User: A methionine next to an arginine marks this site on a bacterial methylated-DNA--protein-cysteine methyltransferase, a DNA repair enzyme.

The target is: MRLLSHGIIKITHQREGVKTKMVSVETLTTPVGRLCIIADGGGLKEIHIKRLPPINTIKSRYGKITEGYSHVVETVIAQLEKYFRGERVFFDGIPLNPEGTAFLKGVWAAMREIPYGEVRTYGELARKLETSPRAVGLACRMNPIPIVVPCHRVVAGDLSLYNYSGGLEIKRKLLELEGIKTAGGRIIIP

The starting minibinder is: QGRRFRSAEEARAFAEQLARQMAANGAPPERVAEARRNFEQMLRLRPQAYEILTEDDLEAFMRHFQ

Here is the predicted structure of the unmutated complex.
């Protein structure tokens, strides 16, 4: 039973369930500010910290916005609430569907491998990905899903925090929440 | 160190300059085209990316494809 020219719709299964091509948008108040969480049928697409994107920007990017809950959004909010209470959360079981080039997605995937409470340097990731530390840094700044994709766990070789898209204060707070001490804009190694 | 960009147009002009330099230095045409596509895709996905990029950042990004 296949696609035919005159009105026969075939299989309702693969494409139809996900053909509601719209995004869910929710907010969550946290110690690092209000989050705006955006997901679609393929998964979590964006998290914004403090600055919510204008509704017209979201619509321009993704089309329709639904007001309904999605299972993905519900799941990520529950895990974010645990995370901000200080629990070791791995954000497993949350499908990600960010927009990005293959290069950017490769760096973000490598960042997801950094365990809770650990850091890696831009140089370490750069060597693994056969690129430069500055290119890794760009990918970190372009990260559309902070916290869940843990760009805050990437630091400079001298252990300085260096940069973060939401500001160094947010990066510091996230690292300290995970048990990593900082002072003077640097990681402190015990 | 690198200069920050004042607009998307300025960032595009700089990226095009880098692409031409890559070609002049012998980068294969398909690699230069890949760099251009990736830069344009990045700006399409986040039009205000120029606000967080420096010239050194963009150079590193483009040279990844070389």
């Amino acid at each position: 039973m296949r696609l035919l020219s005159h009105g026969i719709i075939k299989i309702t299964h693969q494409r139809e369930g996900v053909k509601t091509k719209m995004v869910s948008v929710e907010t969550l108040t946290t110690p690092v500010g209000r989050l705006c969480i955006i997901a679609d049928g393929g998964g979590l697409k964006e998290i914004h910290i403090k600055r919510l994107p204008p509704i017209n920007t979201i619509k321009s990017r993704y089309g329709k916005i639904t007001e309904g809950y999605s299972h993905v959004v519900e799941t990520v909010i529950a895990q974010l609430e645990k995370y901000f209470r200080g629990e070791r959360v791995f954000f497993d079981g949350i499908p990600l569907n960010p927009e990005g080039t293959a290069f950017l997605k490769g760096v973000w995937a490598a960042m997801r491998e950094i365990p809770y409470g650990e850091v890696r340097t831009y140089g370490e990731l750069a060597r693994k990905l056969e690129t430069s530390p500055r290119a890794v840094g760009l990918a970190c700044r372009m990260n559309p899903i902070p916290i869940v994709v843990p760009c805050h766990r990437v630091v400079a070789g001298d252990l300085s925090l260096y940069n973060y898209s939401g500001g160094l204060e947010i990066k510091r707070k996230l690292l300290e929440l995970e048990g990593i001490k900082t002072a003077g804009g640097r990681i402190i190694i015990p | 160190q690198g200069r920050r960009f004042r607009s998307a147009e300025e960032a595009r002009a700089f990226a095009e300059q880098l692409a031409r330099q890559m070609a002049a230095n012998g980068a294969p045409p398909e690699r230069v085209a890949e760099a251009r596509r990736n830069f344009e895709q990045m700006l399409r996905l986040r039009p205000q990316a120029y606000e967080i990029l420096t010239e050194d950042d963009l150079e590193a990004f483009m040279r990844h494809f070389q």

Advisor: Every structure here, and every verdict on binding, is computed rather than measured. Edits change the binder, and each round is compared with the baseline, the best design so far.

User: Would swapping the baseline for p.Met42Phe + p.Leu53Ile improve our hit?

Advisor: No, a predicted setback. Met42 in helix 2 rests on target Met142, and loop residue Leu53 on target Leu138. A rigid ring or a differently branched chain may fit these greasy spots poorly, but the variant's pose is uncertain.

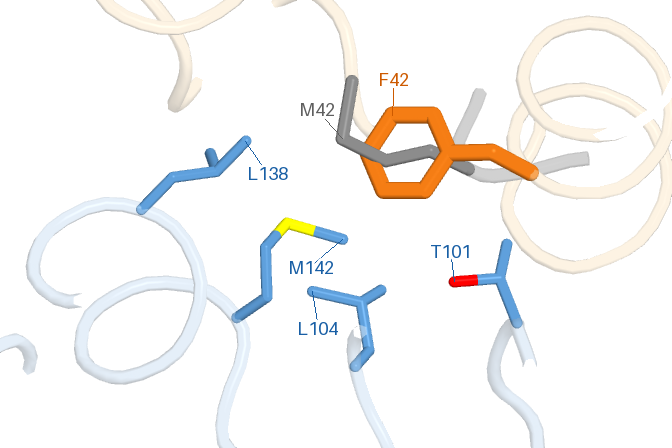
p.Met42Phe near target Leu138 and Met142, with the old side chain gray, the new orange and target residues blue. The close-ups each come from a single predicted structure, whose polar contacts are dashed; the discussion ignores those that don't recur across predictions.

User: Would ordering p.Leu45Ala + p.Ile52Leu + p.Ala60Ser + p.His64Trp give me a better binder?

Advisor: No, a much worse one is predicted, with no reliable pose. Shrinking Leu45 may sacrifice packing on target Glu99 and Gly100, while tryptophan may not reproduce His64's hydrogen bond to target Thr131. No edit can be blamed individually.

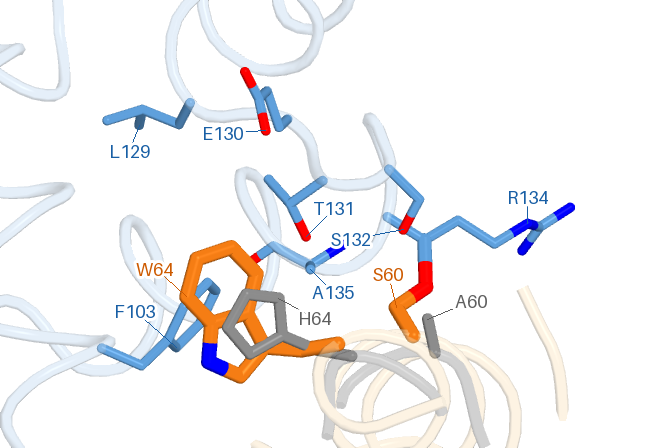
p.His64Trp and p.Ala60Ser near target Phe103, Thr131, Arg134 and Ala135.

User: What's the effect of p.Arg46Leu?

Advisor: Negative, and strongly so in the prediction. Loop residue Arg46 lies against target Met142. Leucine cannot be placed with confidence, but the result suggests that hydrophobicity alone is not enough here.

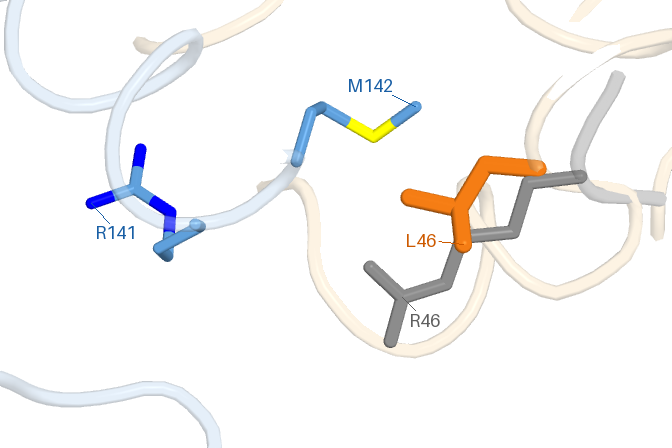
p.Arg46Leu laid onto the baseline pose, beside target Arg141 and Met142.

User: True or false: p.Gln41Glu + p.Asp56Asn would boost affinity.

Advisor: True, predicted affinity goes up, and both edits join the baseline. Position 41 in helix 2 still touches target Thr101, and position 56 in helix 3 still touches target Arg134. One gains a negative charge and the other loses one, but the unchanged contacts don't explain the gain.

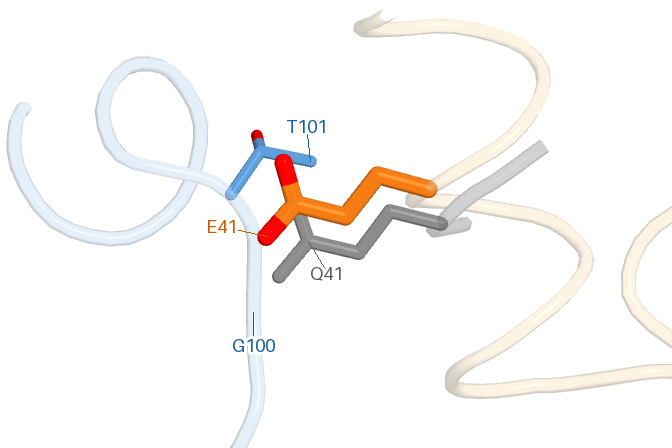
p.Gln41Glu beside target Gly100 and Thr101.

User: Describe how p.Arg46Phe binds compared with the baseline.

Advisor: It is modelled to bind more tightly and is carried forward. Arginine's hydrogen bond to the target's Met142 backbone goes, as do the binder's Ala49 and Ile52 packing contacts with that methionine. Phenylalanine, however, spans Met142 and Gly100. Since glycine has no side chain, a flat ring can plausibly settle close to it.

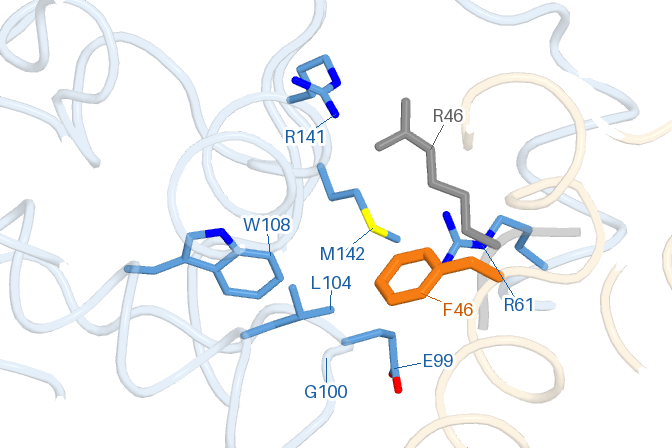
p.Arg46Phe among target Gly100, Leu104, Trp108 and Met142.

User: Would switching to p.Phe65Tyr be an improvement?

Advisor: No, a large predicted setback. Either ring, near the end of helix 3, only grazes target Phe103, so the contacts offer no explanation.

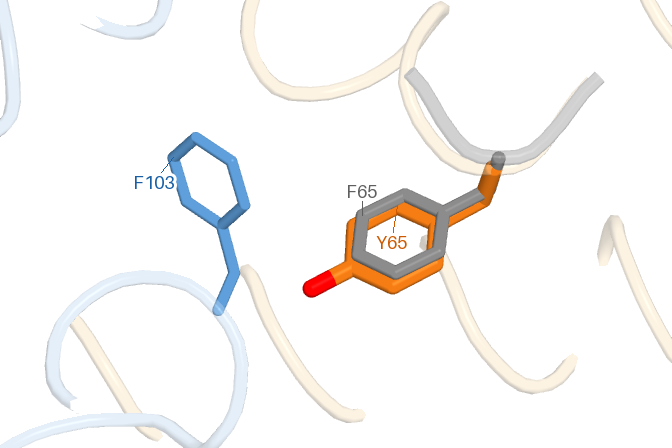
p.Phe65Tyr near target Phe103.

User: Would p.Phe46Tyr give me a better binder?

Advisor: No, it is expected to be far worse, and its pose is unresolved. The only addition is a hydroxyl, which may be crowded or lack a hydrogen-bond partner where phenylalanine fits against target Gly100 and Met142.

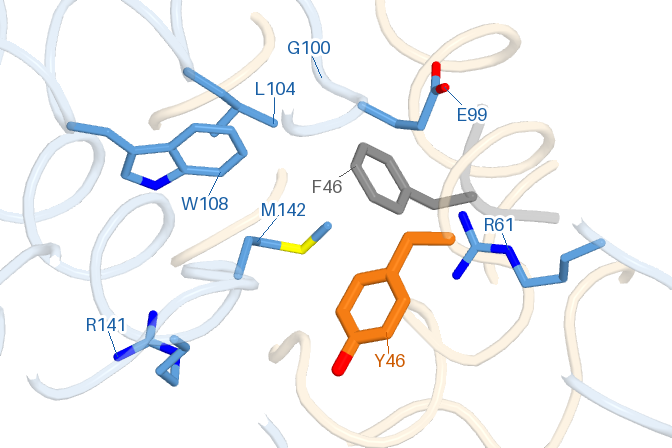
p.Phe46Tyr among target Gly100, Leu104, Trp108 and Met142.

User: What's the effect of p.Glu40Asp + p.Gln48Asp + p.Asn56Asp + p.His64Arg?

Advisor: Sharply negative, as computed, with no dependable pose. Glu40 and Gln48 have no lasting target contact, and Asp56 is a reversion. Replacing His64, which lies on target Phe103 and bonds to Thr131, is a plausible cause, though this round doesn't isolate it.

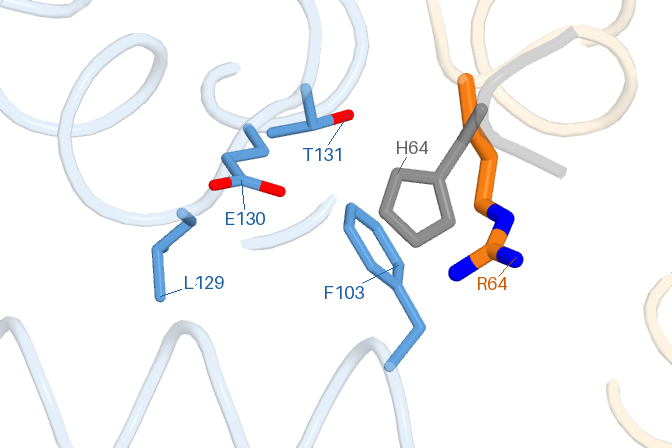
p.His64Arg near target Phe103 and Thr131.

User: True or false: p.Asn38Ile + p.Glu41Asp + p.Ile52Val + p.Leu53Phe would raise affinity.

Advisor: False; predicted affinity falls steeply, and the placement is uncertain. Asn38 and Ile52 only brush the target. The shorter Asp41 might fall short of target Thr101, or the bulkier Phe53 might crowd target Leu138.

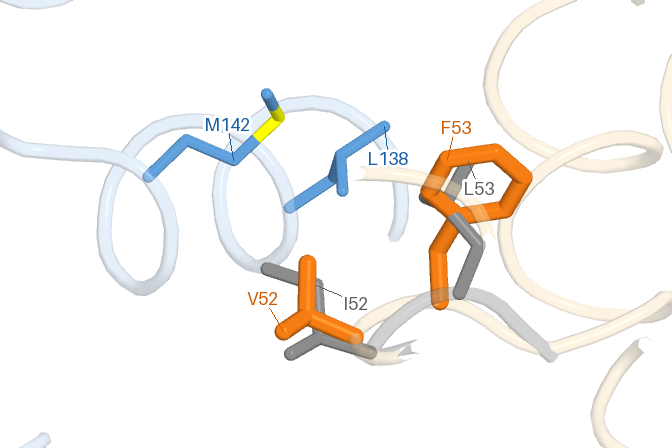
p.Leu53Phe and p.Ile52Val laid onto the baseline pose, near target Leu138 and Met142.

User: How does p.Gln1Asn + p.Met42Pro + p.Leu53Phe + p.Phe61Leu compare with the baseline?

Advisor: It is predicted to bind far more weakly, without a trustworthy pose. Proline could disrupt helix 2, and leucine offers less surface than Phe61, which bridges target Phe103 and Leu138 from helix 3. Their effects cannot be separated from the other edits.

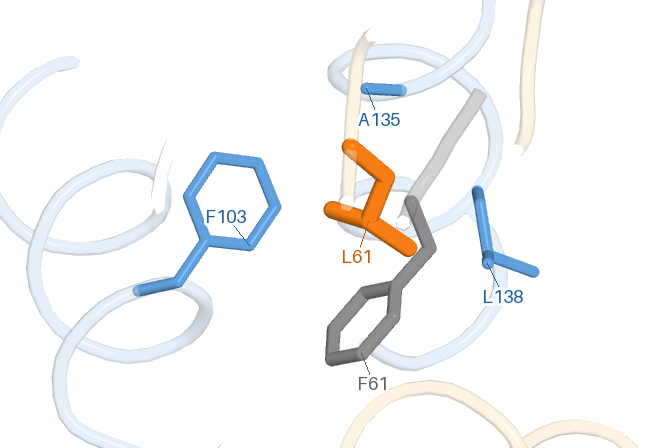
p.Phe61Leu near target Phe103, Ala135 and Leu138.

User: Would adopting p.Asn38Asp + p.Phe46Arg + p.Asn56Asp + p.His64Gln improve our hit?

Advisor: No, a major setback in the prediction. Asp38 now packs against target Thr101, but Arg46 gives up target Gly100. Gln64 still meets target Phe103, though it bonds to Thr131 through its backbone. Undoing the earlier edits at 46 and 56 probably contributes.

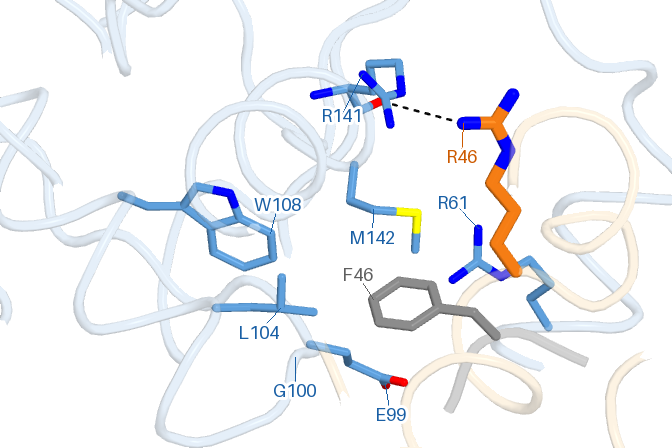
p.Phe46Arg among target Gly100, Trp108 and Met142.

User: Would ordering p.Ala60Asp get me a better binder?

Advisor: No, a far worse one is expected, with no clear pose. Ala60 in helix 3 tucks against target Arg134 and Ala135. Aspartate could in principle pair with the arginine, but the spot is probably too snug for a larger, charged group.

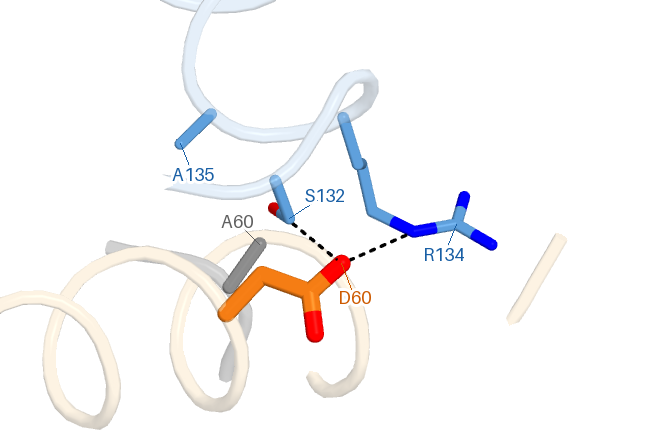
p.Ala60Asp near target Ser132, Arg134 and Ala135.

User: What's the effect of p.Ala27Val + p.Ile52Met + p.Arg63Lys + p.Phe65Tyr?

Advisor: Positive, by prediction, and all four enter the baseline. Met52 packs against target Met142, which Ile52 only skims, perhaps because the unbranched chain reaches farther. Val27 and Lys63 make no stable target contact, and Tyr65 still grazes target Phe103. Met52 is a plausible contributor but is not isolated. Tyr65 fares badly alone, so its effect may depend on context.

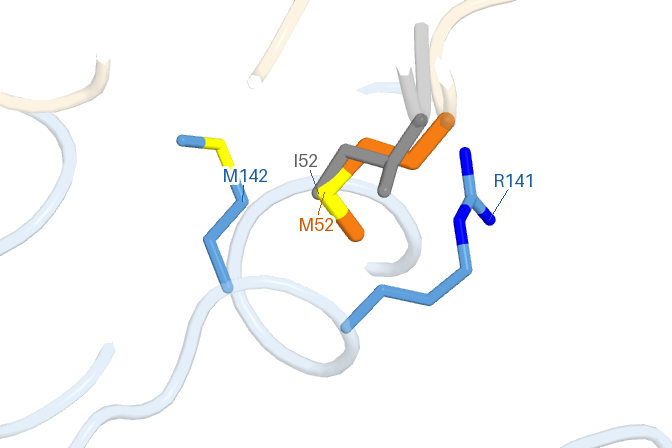
p.Ile52Met beside target Arg141 and Met142.

User: True or false: p.Leu45Asp + p.Phe46Tyr + p.Leu53Tyr + p.Ala60Asp would boost affinity.

Advisor: False; computed affinity drops heavily, and no pose is convincing. All four put polar groups at nonpolar contacts, and Asp45 may be repelled by target Glu99. Tyr46 and Asp60 each also fare badly alone.

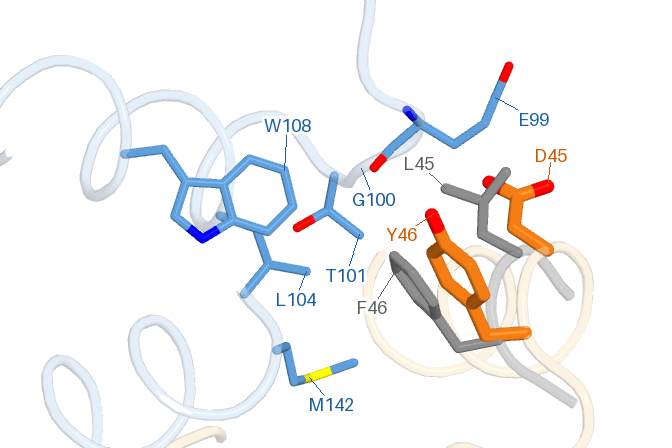
p.Phe46Tyr and p.Leu45Asp laid onto the baseline pose, near target Glu99, Gly100 and Met142.

User: Describe how p.Gln1Arg + p.His64Ser binds.

Advisor: Much more weakly than the baseline, the prediction says, with the pose in doubt. Gln1 merely brushes target Arg134 and Tyr162, though arginine there could bring charge repulsion. Serine is probably too small to cover target Phe103 while bonding to Thr131.

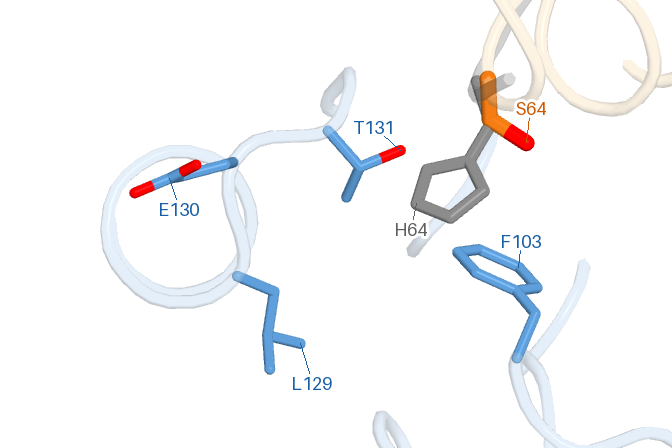
p.His64Ser near target Phe103 and Thr131.

User: Would swapping in p.His64Arg alone improve our hit?

Advisor: No, a large predicted setback, again with no settled pose. This isolates position 64. Histidine's compact ring both packs against target Phe103 and hydrogen-bonds to Thr131, a geometry that long, charged arginine seems unable to match.

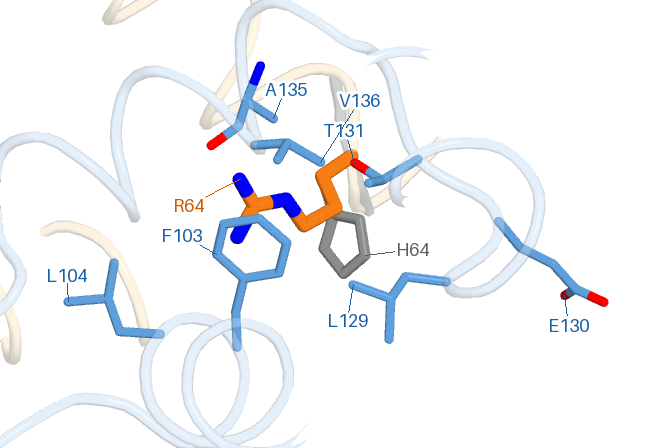
p.His64Arg laid onto the baseline pose, near target Phe103, Leu129 and Thr131.

User: Would p.Glu41Arg + p.Asn56Ser + p.Ala60Gly + p.Tyr65Arg give me a better binder?

Advisor: No, it is modelled as far worse and cannot be placed reliably. Arg41 reverses the charge beside target Thr101, and Arg65 removes a ring near target Phe103. Ser56 and Gly60 offer less surface to target Arg134, and glycine may loosen helix 3. Any of these could matter.

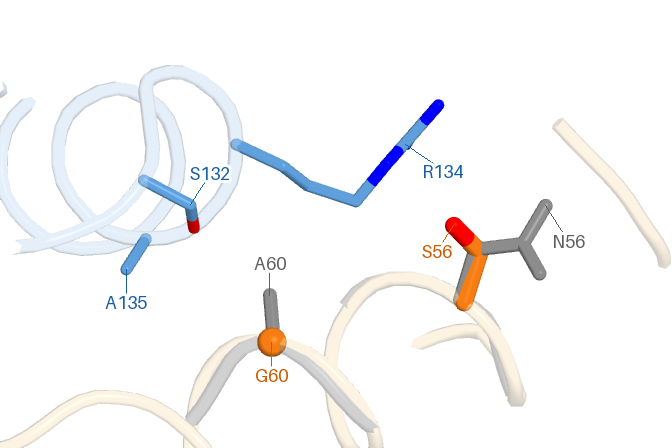
p.Ala60Gly and p.Asn56Ser laid onto the baseline pose, near target Ser132, Arg134 and Ala135.

User: Which design is best overall?

Advisor: The one carrying p.Ala27Val + p.Gln41Glu + p.Arg46Phe + p.Ile52Met + p.Asp56Asn + p.Arg63Lys + p.Phe65Tyr. It is predicted to bind far better than the start, with a confidently modelled interface.

Its sequence is: QGRRFRSAEEARAFAEQLARQMAANGVPPERVAEARRNFEEMLRLFPQAYEMLTENDLEAFMKHYQ

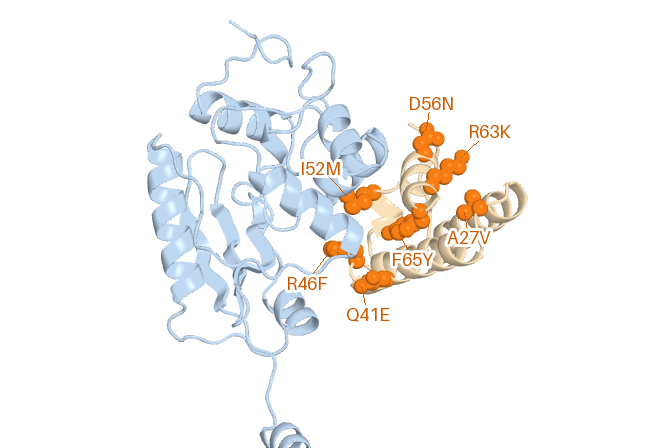
The final complex, with the target pale blue, the binder pale orange and side chains that differ from the start as orange spheres.

User: So what does this target want from a binder?

Advisor: The predictions favor nonpolar cover over target Met142, supplied by the binder's Met42, Phe46 and Met52, with Phe46 also reaching target Gly100. Leu45 lies on the target's Glu99 and Gly100, Leu53 on its Leu138, and Phe61 across its Phe103 and Leu138.

Among the polar contacts, they favor His64 at target Phe103 and Thr131, and the pairing of Glu41 at target Thr101 with Asn56 at target Arg134. Asp57, never edited, forms salt bridges with target Arg134 and Arg141, while little Ala60 fits against target Arg134 and Ala135.

The clearest things to avoid, each predicted to hurt on its own, are leucine or tyrosine at 46, aspartate at 60 and arginine at 64. Edits at 42, 45, 53 and 61 lose only in combinations, so the case for keeping those side chains is less certain.